Side-chain changes in a minibinder against a Haliotis cofilin-like protein

The binder covered a surface of the Haliotis cofilin-like protein made up of an exposed helix, the neighboring strands and the C-terminal loop, where nonpolar patches lay among charged side chains. All structures were computed, so every effect on binding described here is a prediction and none was measured.

Target sequence: MASGITLDEEALDFIAKDTKGHVYKYVIFKINDKKTKICLDQIRLISDLGADCKTVEADKEEFKRLGEIVPKDNMRYIMYTYVDQTNNYQRSLIRWLGPDAKVNIRMVYASSENVIRNRLGGKLTKLMLEDEFQYPQDIFQAEDPQKKLSN

Starting binder sequence: VEIPEEAYRALGQYLLGEYAEWRDNPAQRRLKSPEGMARWMARMVRRFERQEREELERRRRAA

Co-folded model of the target and the binder:
Amino acid sequence: MASGITLDEEALDFIAKDTKGHVYKYVIFKINDKKTKICLDQIRLISDLGADCKTVEADKEEFKRLGEIVPKDNMRYIMYTYVDQTNNYQRSLIRWLGPDAKVNIRMVYASSENVIRNRLGGKLTKLMLEDEFQYPQDIFQAEDPQKKLSN
Amino acid sequence: VEIPEEAYRALGQYLLGEYAEWRDNPAQRRLKSPEGMARWMARMVRRFERQEREELERRRRAA
């Protein structure tokens, strides 16, 4: 479903500059109040982290801090660089669904996800987190989180 | 107060899209079981109806 919402110029420029996904610990995007644009909300640079930041333990701390700033009554798209089980950086796109977010807002974000996802090249772990911003152990520590599961 | 049919069509399209996204995304399958997804969809219907009725009542009072 196409929503007609487009990326803001700042967000477009930002994405174009981060094609490898190794610069930012996270990039948060939001849909503006008028529901016309996906806008840059907040970023955190990997270079601003401590010297020992490339560990699962440090990653969990940064994820916890990110959880303190996500809204409870709205959604966000979050490009998050996580540390996998071999201590390598991996890219993820997280849809955050706050517990008090209205269903109509969820519909708007769902219909607009392709706009941002299509601009994020390369390997990308896609997931939805809702209600609690809980570290997704089973995904971030999986050998291949996008590997097809046995039925 | 009665929720319009077109609102239910939009909800249905949304839920079908979210189901397909969950079904086709191995990472999401790790987070939510089929039973969990069914409960989630049911919860979204109930929340949608409550929120839509509240909005319709709000508009009626403002008119």
């Amino acid at each position: 479903m196409a929503s007609g919402i487009t990326l803001d110029e700042e967000a477009l420029d930002f994405i174009a500059k981060d094609t490898k996904g190794h610069v930012y610990k996270y990039v948060i995007f939001k849909i503006n109040d008028k529901k016309t644009k996906i806008c840059l909300d907040q970023i955190r640079l990997i270079s601003d982290l401590g010297a020992d930041c490339k560990t699962v333990e440090a990653d969990k701390e940064e994820f916890k801090r990110l959880g303190e700033i996500v809204p409870k009554d709205n959604m966000r798209y979050i490009m998050y660089t996580y540390v996998d089980q071999t201590n390598n950086y991996q890219r993820s796109l997280i849809r955050w669904l706050g517990p008090d977010a209205k269903v109509n807002i969820r519909m708007v974000y769902a219909s607009s996800e392709n706009v941002i996802r299509n601009r994020l090249g390369g390997k990308l772990t896609k997931l939805m987190l809702e209600d609690e911003f809980q570290y997704p152990q089973d995904i971030f520590q999986a050998e291949d989180p996008q590997k097809k599961l046995s039925n | 107060v009665e929720i319009p049919e077109e609102a239910y069509r939009a909800l249905g399209q949304y839920l079908l899209g979210e189901y397909a996204e969950w079904r086709d995304n191995p990472a999401q399958r790790r987070l939510k079981s089929p039973e969990g997804m069914a409960r989630w969809m049911a919860r979204m219907v109930r929340r949608f109806e409550r929120q839509e009725r509240e909005e319709l009542e709000r508009r009626r009072r403002a008119a």

The 63-residue binder set its first and third helices against the target helix around V103, R106 and M107, while its short second helix reached the loop from P145 to L149. Below, residues numbered 95 and above are the target's, and all lower numbers are the binder's. Each mutant was made from the incumbent, the best design up to that point, and compared with it.

1. R30L with R47M was predicted to bind far more weakly. In the second helix, R30 had rested against target L149. In the third, R47 had hydrogen-bonded to the backbone of target P99 and A101, despite lying near the like-charged R106. Neither replacement side chain could donate such bonds, but the mutant could not be placed reliably and the loss could not be assigned to either change. The starting design remained the incumbent.

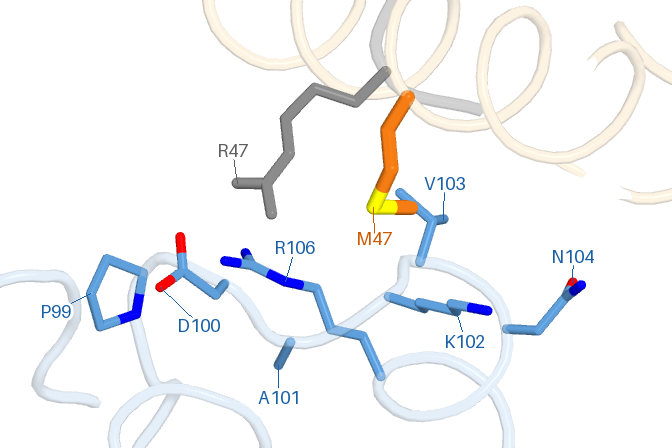
R47M overlaid on the earlier design's pose near target P99, A101 and R106, with the old side chain gray, the new one orange and target residues blue. In every panel, a dashed line is a polar contact in that particular model; the text counts only contacts that most of the models share.

2. E21D left predicted affinity about the same and was not kept. In the first helix, E21 had formed a salt bridge with target R117 while sitting near the acidic E113. The shorter aspartate lost the bridge and stayed close to E113, and binder R47 traded its bond to A101 for contact with V103. The bridge apparently contributed little overall.

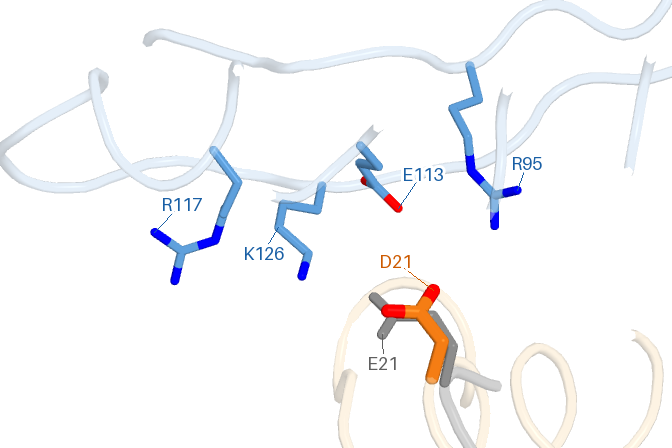
E21D with target R95, E113, R117 and K126.

3. P26L was expected to reduce affinity greatly and was discarded. Binder P26, at the start of the second helix, had nestled against target Q146, K147 and K148. With leucine, no dependable binding mode emerged. Proline is compact and restricts the backbone, so it may have both fitted this loop and set the local shape of the binder.

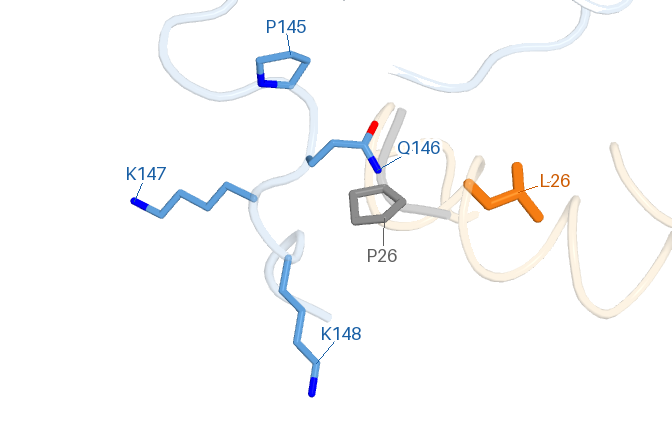
P26L overlaid on the earlier design's pose beside target P145 through K148.

4. For Y14F with Q51M, predicted affinity was much lower, and neither change was retained. In the first helix, F14 covered target R106, M107 and A110 just as tyrosine had. In the third, M51 lay against K102 and V103 but lacked glutamine's hydrogen bond to the V103 backbone, and binder E52 lost its bond to N104. The visible damage was thus around position 51, although a role for the missing tyrosine hydroxyl could not be excluded.

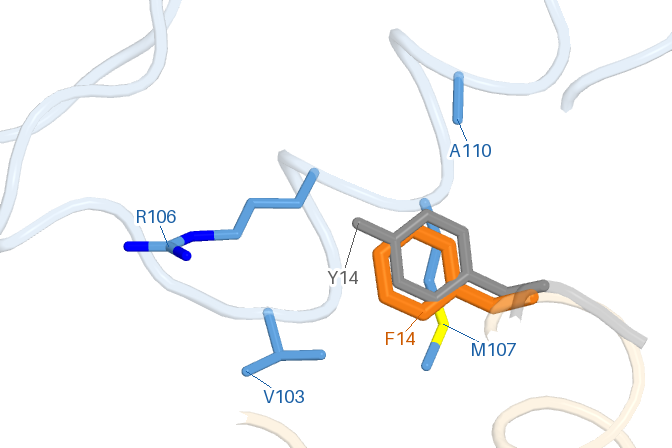
Y14F against target V103, R106, M107 and A110.

5. The mutant combining A10L, P26F and R29M was predicted to bind far more weakly and was dropped. Binder A10 had only grazed target M107, P26 had fitted against Q146 through K148, and R29 had leaned on L149. No trustworthy complex was obtained. Since P26L alone had fared similarly, losing the proline may have been sufficient, leaving the other changes unjudged.

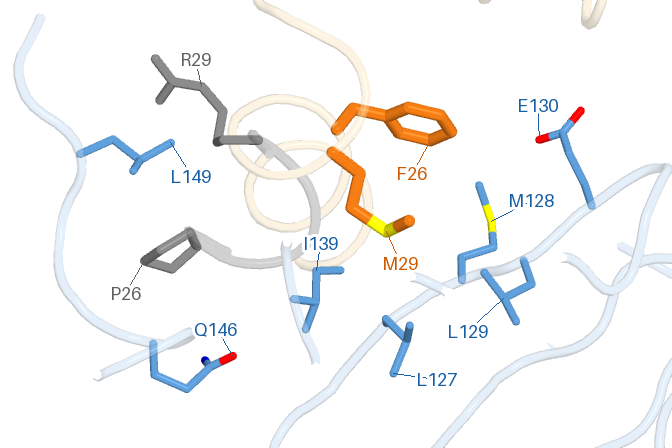
P26F and R29M overlaid on the earlier design's pose near target L127 through E130, I139, Q146 and L149.

6. F48M lowered predicted affinity sharply, so the incumbent stood. From the third helix, F48 had covered the nonpolar target residues V103 and M107. Methionine was also hydrophobic, yet the mutant's placement became uncertain. This suggested that the patch needed the broad, rigid face of a ring, which a flexible chain could not supply.

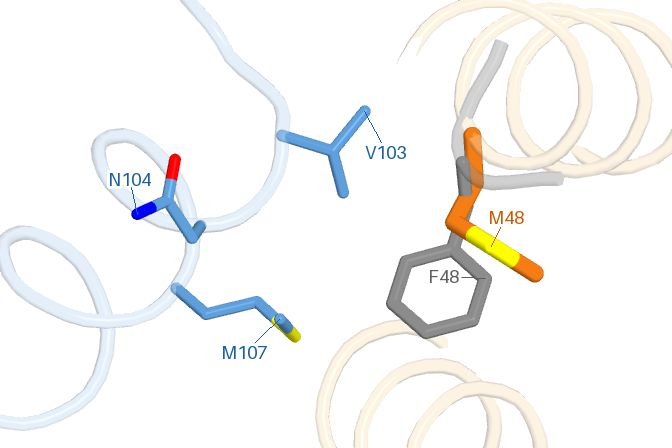
F48M with target V103, N104 and M107.

7. Y14E was expected to reduce affinity by a wide margin and was set aside. The binder's tyrosine had spanned target R106, M107 and A110. Glutamate might in principle have paired with R106, but no reliable arrangement was found. Removing the ring and placing a charge beside M107 and A110 probably cost more than any attraction could repay.

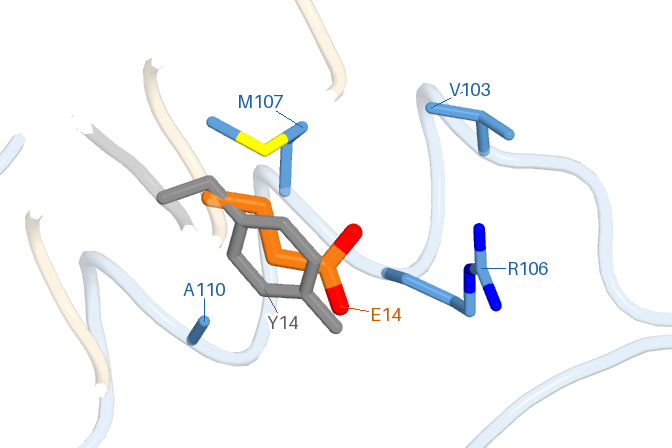
Y14E with target V103, R106, M107 and A110.

8. With Y14D and N25Y, predicted affinity was far lower, and both were discarded. Aspartate again replaced the ring over the target helix with an acid, while tyrosine replaced a binder loop residue that had hydrogen-bonded to the backbone of target K126. The modeled complex was too uncertain to interpret. Given Y14E, the change at position 14 could have explained the result by itself.

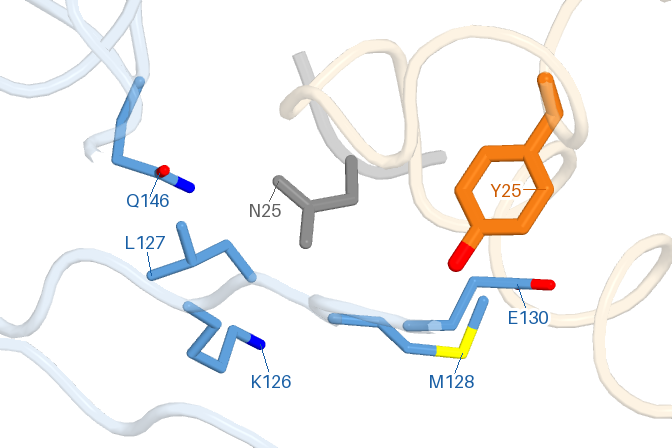
N25Y overlaid on the earlier design's pose near target K126, L127, M128 and Q146.

9. R29K with F48L was predicted to bind more weakly and was not adopted. K29 only brushed target L149, where arginine had made fuller contact. L48 still touched V103 but no longer covered M107, and the bond from binder E52 to N104 disappeared. Both changes preserved general chemistry while giving up contact, and the shorter reach of leucine agreed with a preference for phenylalanine.

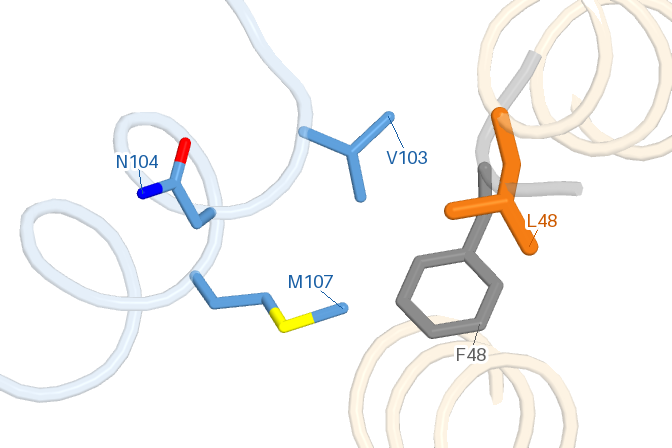
F48L with target V103, N104 and M107.

10. Q13M with R29E was expected to reduce affinity, leaving the starting design in place. Position 13, in the first helix, made no persistent target contact with either side chain. E29 lost arginine's contact with L149, and nearby binder residues loosened: N25 lost its bond to K126, P26 its contact with K148, and A27 its backbone bond to P145. Binder E21 gained a salt bridge to K126 and W22 met K126 and L127, apparently without compensating. R29E was the likelier cause, though it was not tested alone.

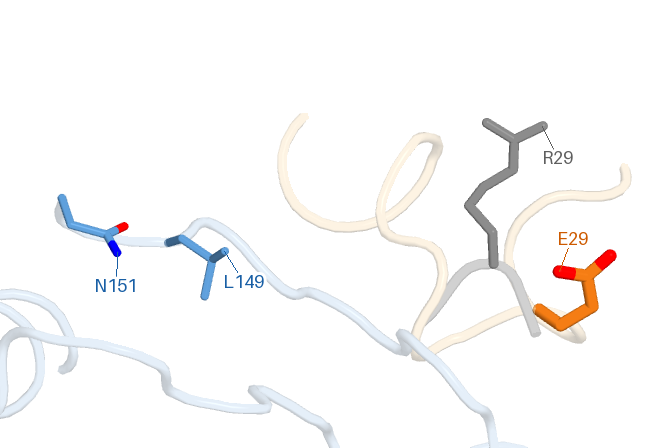
R29E near target L149 and N151.

11. W40Q was predicted to bind more tightly and became the incumbent. In the third helix, W40 had lain against target M128 and E130 and hydrogen-bonded to E130. Glutamine kept that bond and gave up the packing. The contacts did not explain the gain, but they suggested that a smaller hydrogen-bond donor could serve here.

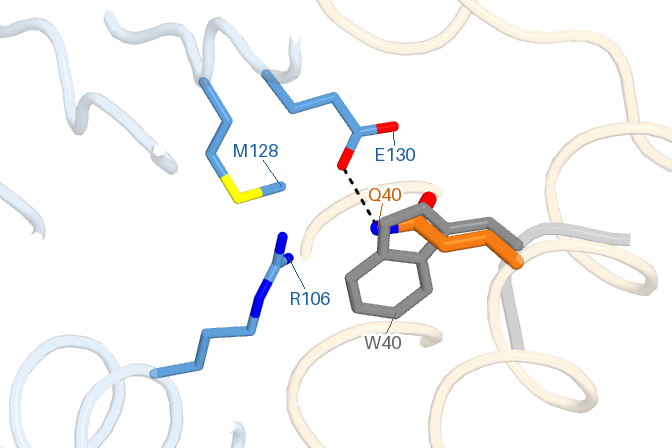
W40Q with target R106, M128 and E130.

12. Predicted affinity was higher with E21W and K32M, and both were carried forward. W21 gave up the R117 salt bridge, removed the charge near E113 and settled against target K126, L127 and M128. In a binder loop, M32 lost lysine's salt bridge to E130 and made no lasting contact. Binder N25 and A27 also gained contact with K126 and P145, respectively. Burial of the strand surface by tryptophan was the most plausible source of the gain, but the changes were not separated.

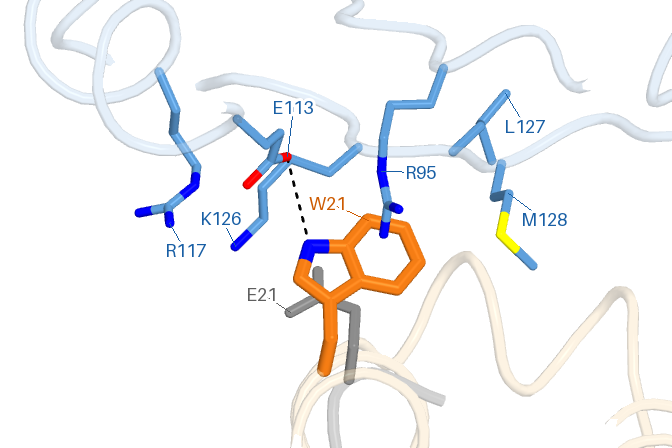
E21W with target E113, R117, K126, L127 and M128.

13. Q51A was predicted to bind more weakly and was not kept. Glutamine had rested on target K102 and hydrogen-bonded to the V103 backbone, whereas alanine held neither. Binder E52 again lost its bond to N104. Elsewhere, binder L31 met L127, R58 moved away from K102, and R43 gained a salt bridge to D131 while approaching the like-charged R106. This single change supported a role for Q51 in securing the start of the target helix.

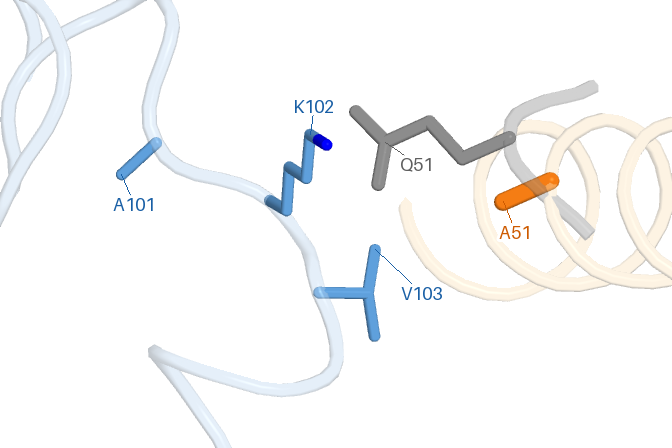
Q51A beside target A101, K102 and V103.

14. Together, Q40W, M44Q and R47Q were expected to enhance affinity, and this mutant became the incumbent. The restored W40 lay against target L97 and M128 and kept the bond to E130. Along the same helix, M44 had merely rested on R106 and R47 had placed a positive charge near it; both glutamines now hydrogen-bonded to it. Binder A27 and L31 lost contact with I139. Neutral acceptors plausibly suited R106 better, although no change was isolated. Because W40Q had earlier helped, tryptophan was either favored by its new surroundings or carried along by the glutamines.

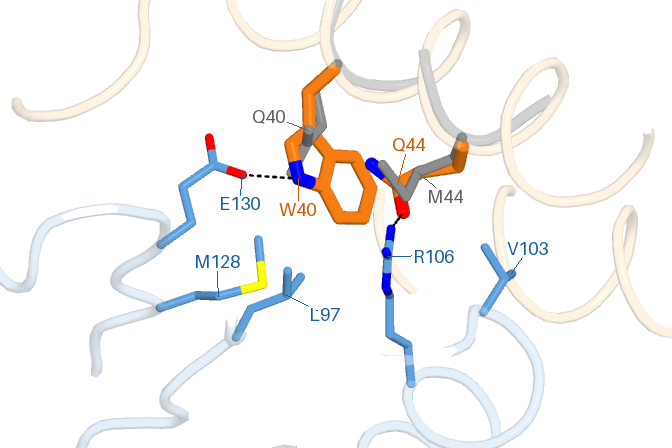
Q40W and M44Q with target L97, R106, M128 and E130.

15. A10V, N25S and Q51I gave much lower predicted affinity and were discarded. V10 made fuller contact with target M107, but binder L11 lost its own. S25 still hydrogen-bonded to K126, without asparagine's packing there or its bond to Q146. I51 scarcely reached K102 and V103 and lacked the backbone bond. Binder A27 and R30 also lost interactions with P145, and new contacts with E113, L127 and I139 evidently did not compensate. The cause could not be singled out, though Q51I fitted the earlier pattern at that position.

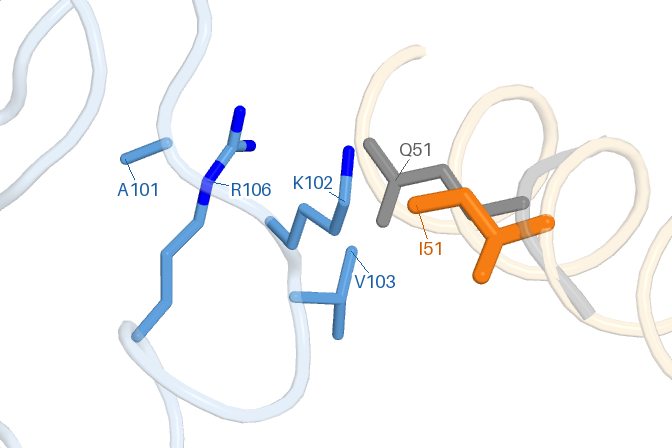
Q51I beside target A101, K102, V103 and R106.

16. The mutant carrying Y14K, R43H and Q44M was predicted to bind far more weakly, and the incumbent stood. Lysine replaced the ring over target R106, M107 and A110, histidine replaced the third-helix arginine that paired with E130, and methionine removed a hydrogen-bond partner for R106. No credible complex resulted. Since methionine at 44 had been tolerated before, Y14K was a stronger suspect, with R43H also possible.

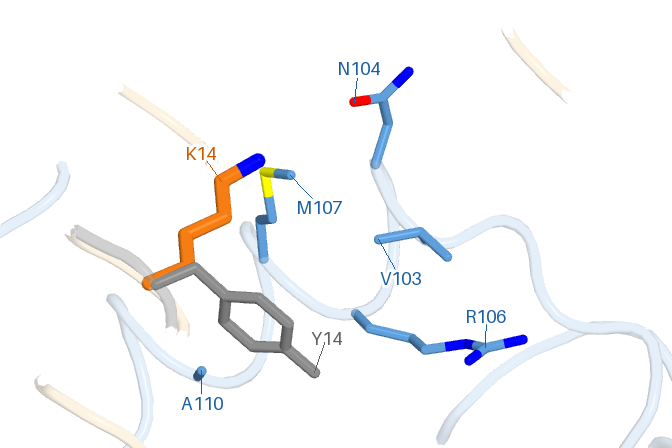
Y14K overlaid on the earlier design's pose near target R106, M107 and A110.

The best design was mutant 14, which differed from the start by E21W, K32M, M44Q and R47Q. It was predicted to bind far more tightly than the starting binder, and its interface was modeled with confidence.

Final binder sequence: VEIPEEAYRALGQYLLGEYAWWRDNPAQRRLMSPEGMARWMARQVRQFERQEREELERRRRAA

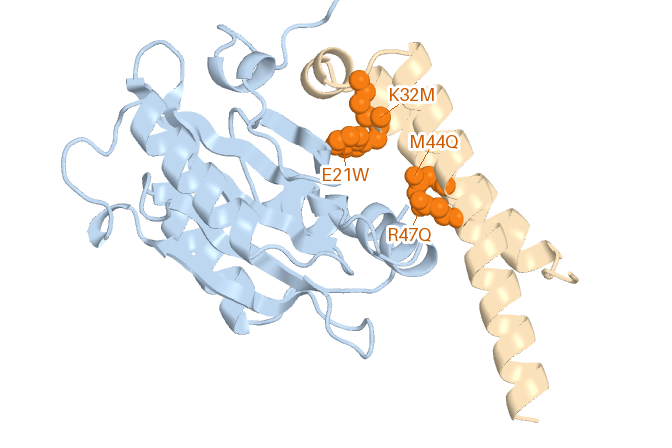
The final complex, with the target pale blue, the binder pale orange and side chains that differ from the start shown as orange spheres.

The predictions favored aromatic cover for the target helix, with binder Y14 over R106, M107 and A110 and F48 over V103 and M107. Around these rings they favored neutral polar groups: Q51 for the V103 backbone, and Q44 and Q47, supported only jointly, for R106. On the strands, the best design had a large ring at 21 against K126 through M128, a donor to E130 at 40, where tryptophan or glutamine served, and R43 paired with E130. Near the C-terminal loop, the predictions favored proline at 26 and, less certainly, N25, R29 and R30. Binder L11, E18, A27, Q28 and E52 also made contacts but were never varied. The salt bridges from positions 21 and 32 appeared dispensable. What the predictions argued against was a charge at 14, a nonaromatic side chain at 48, a bulky replacement for P26, or a side chain at 51 unable to hydrogen-bond to the target backbone.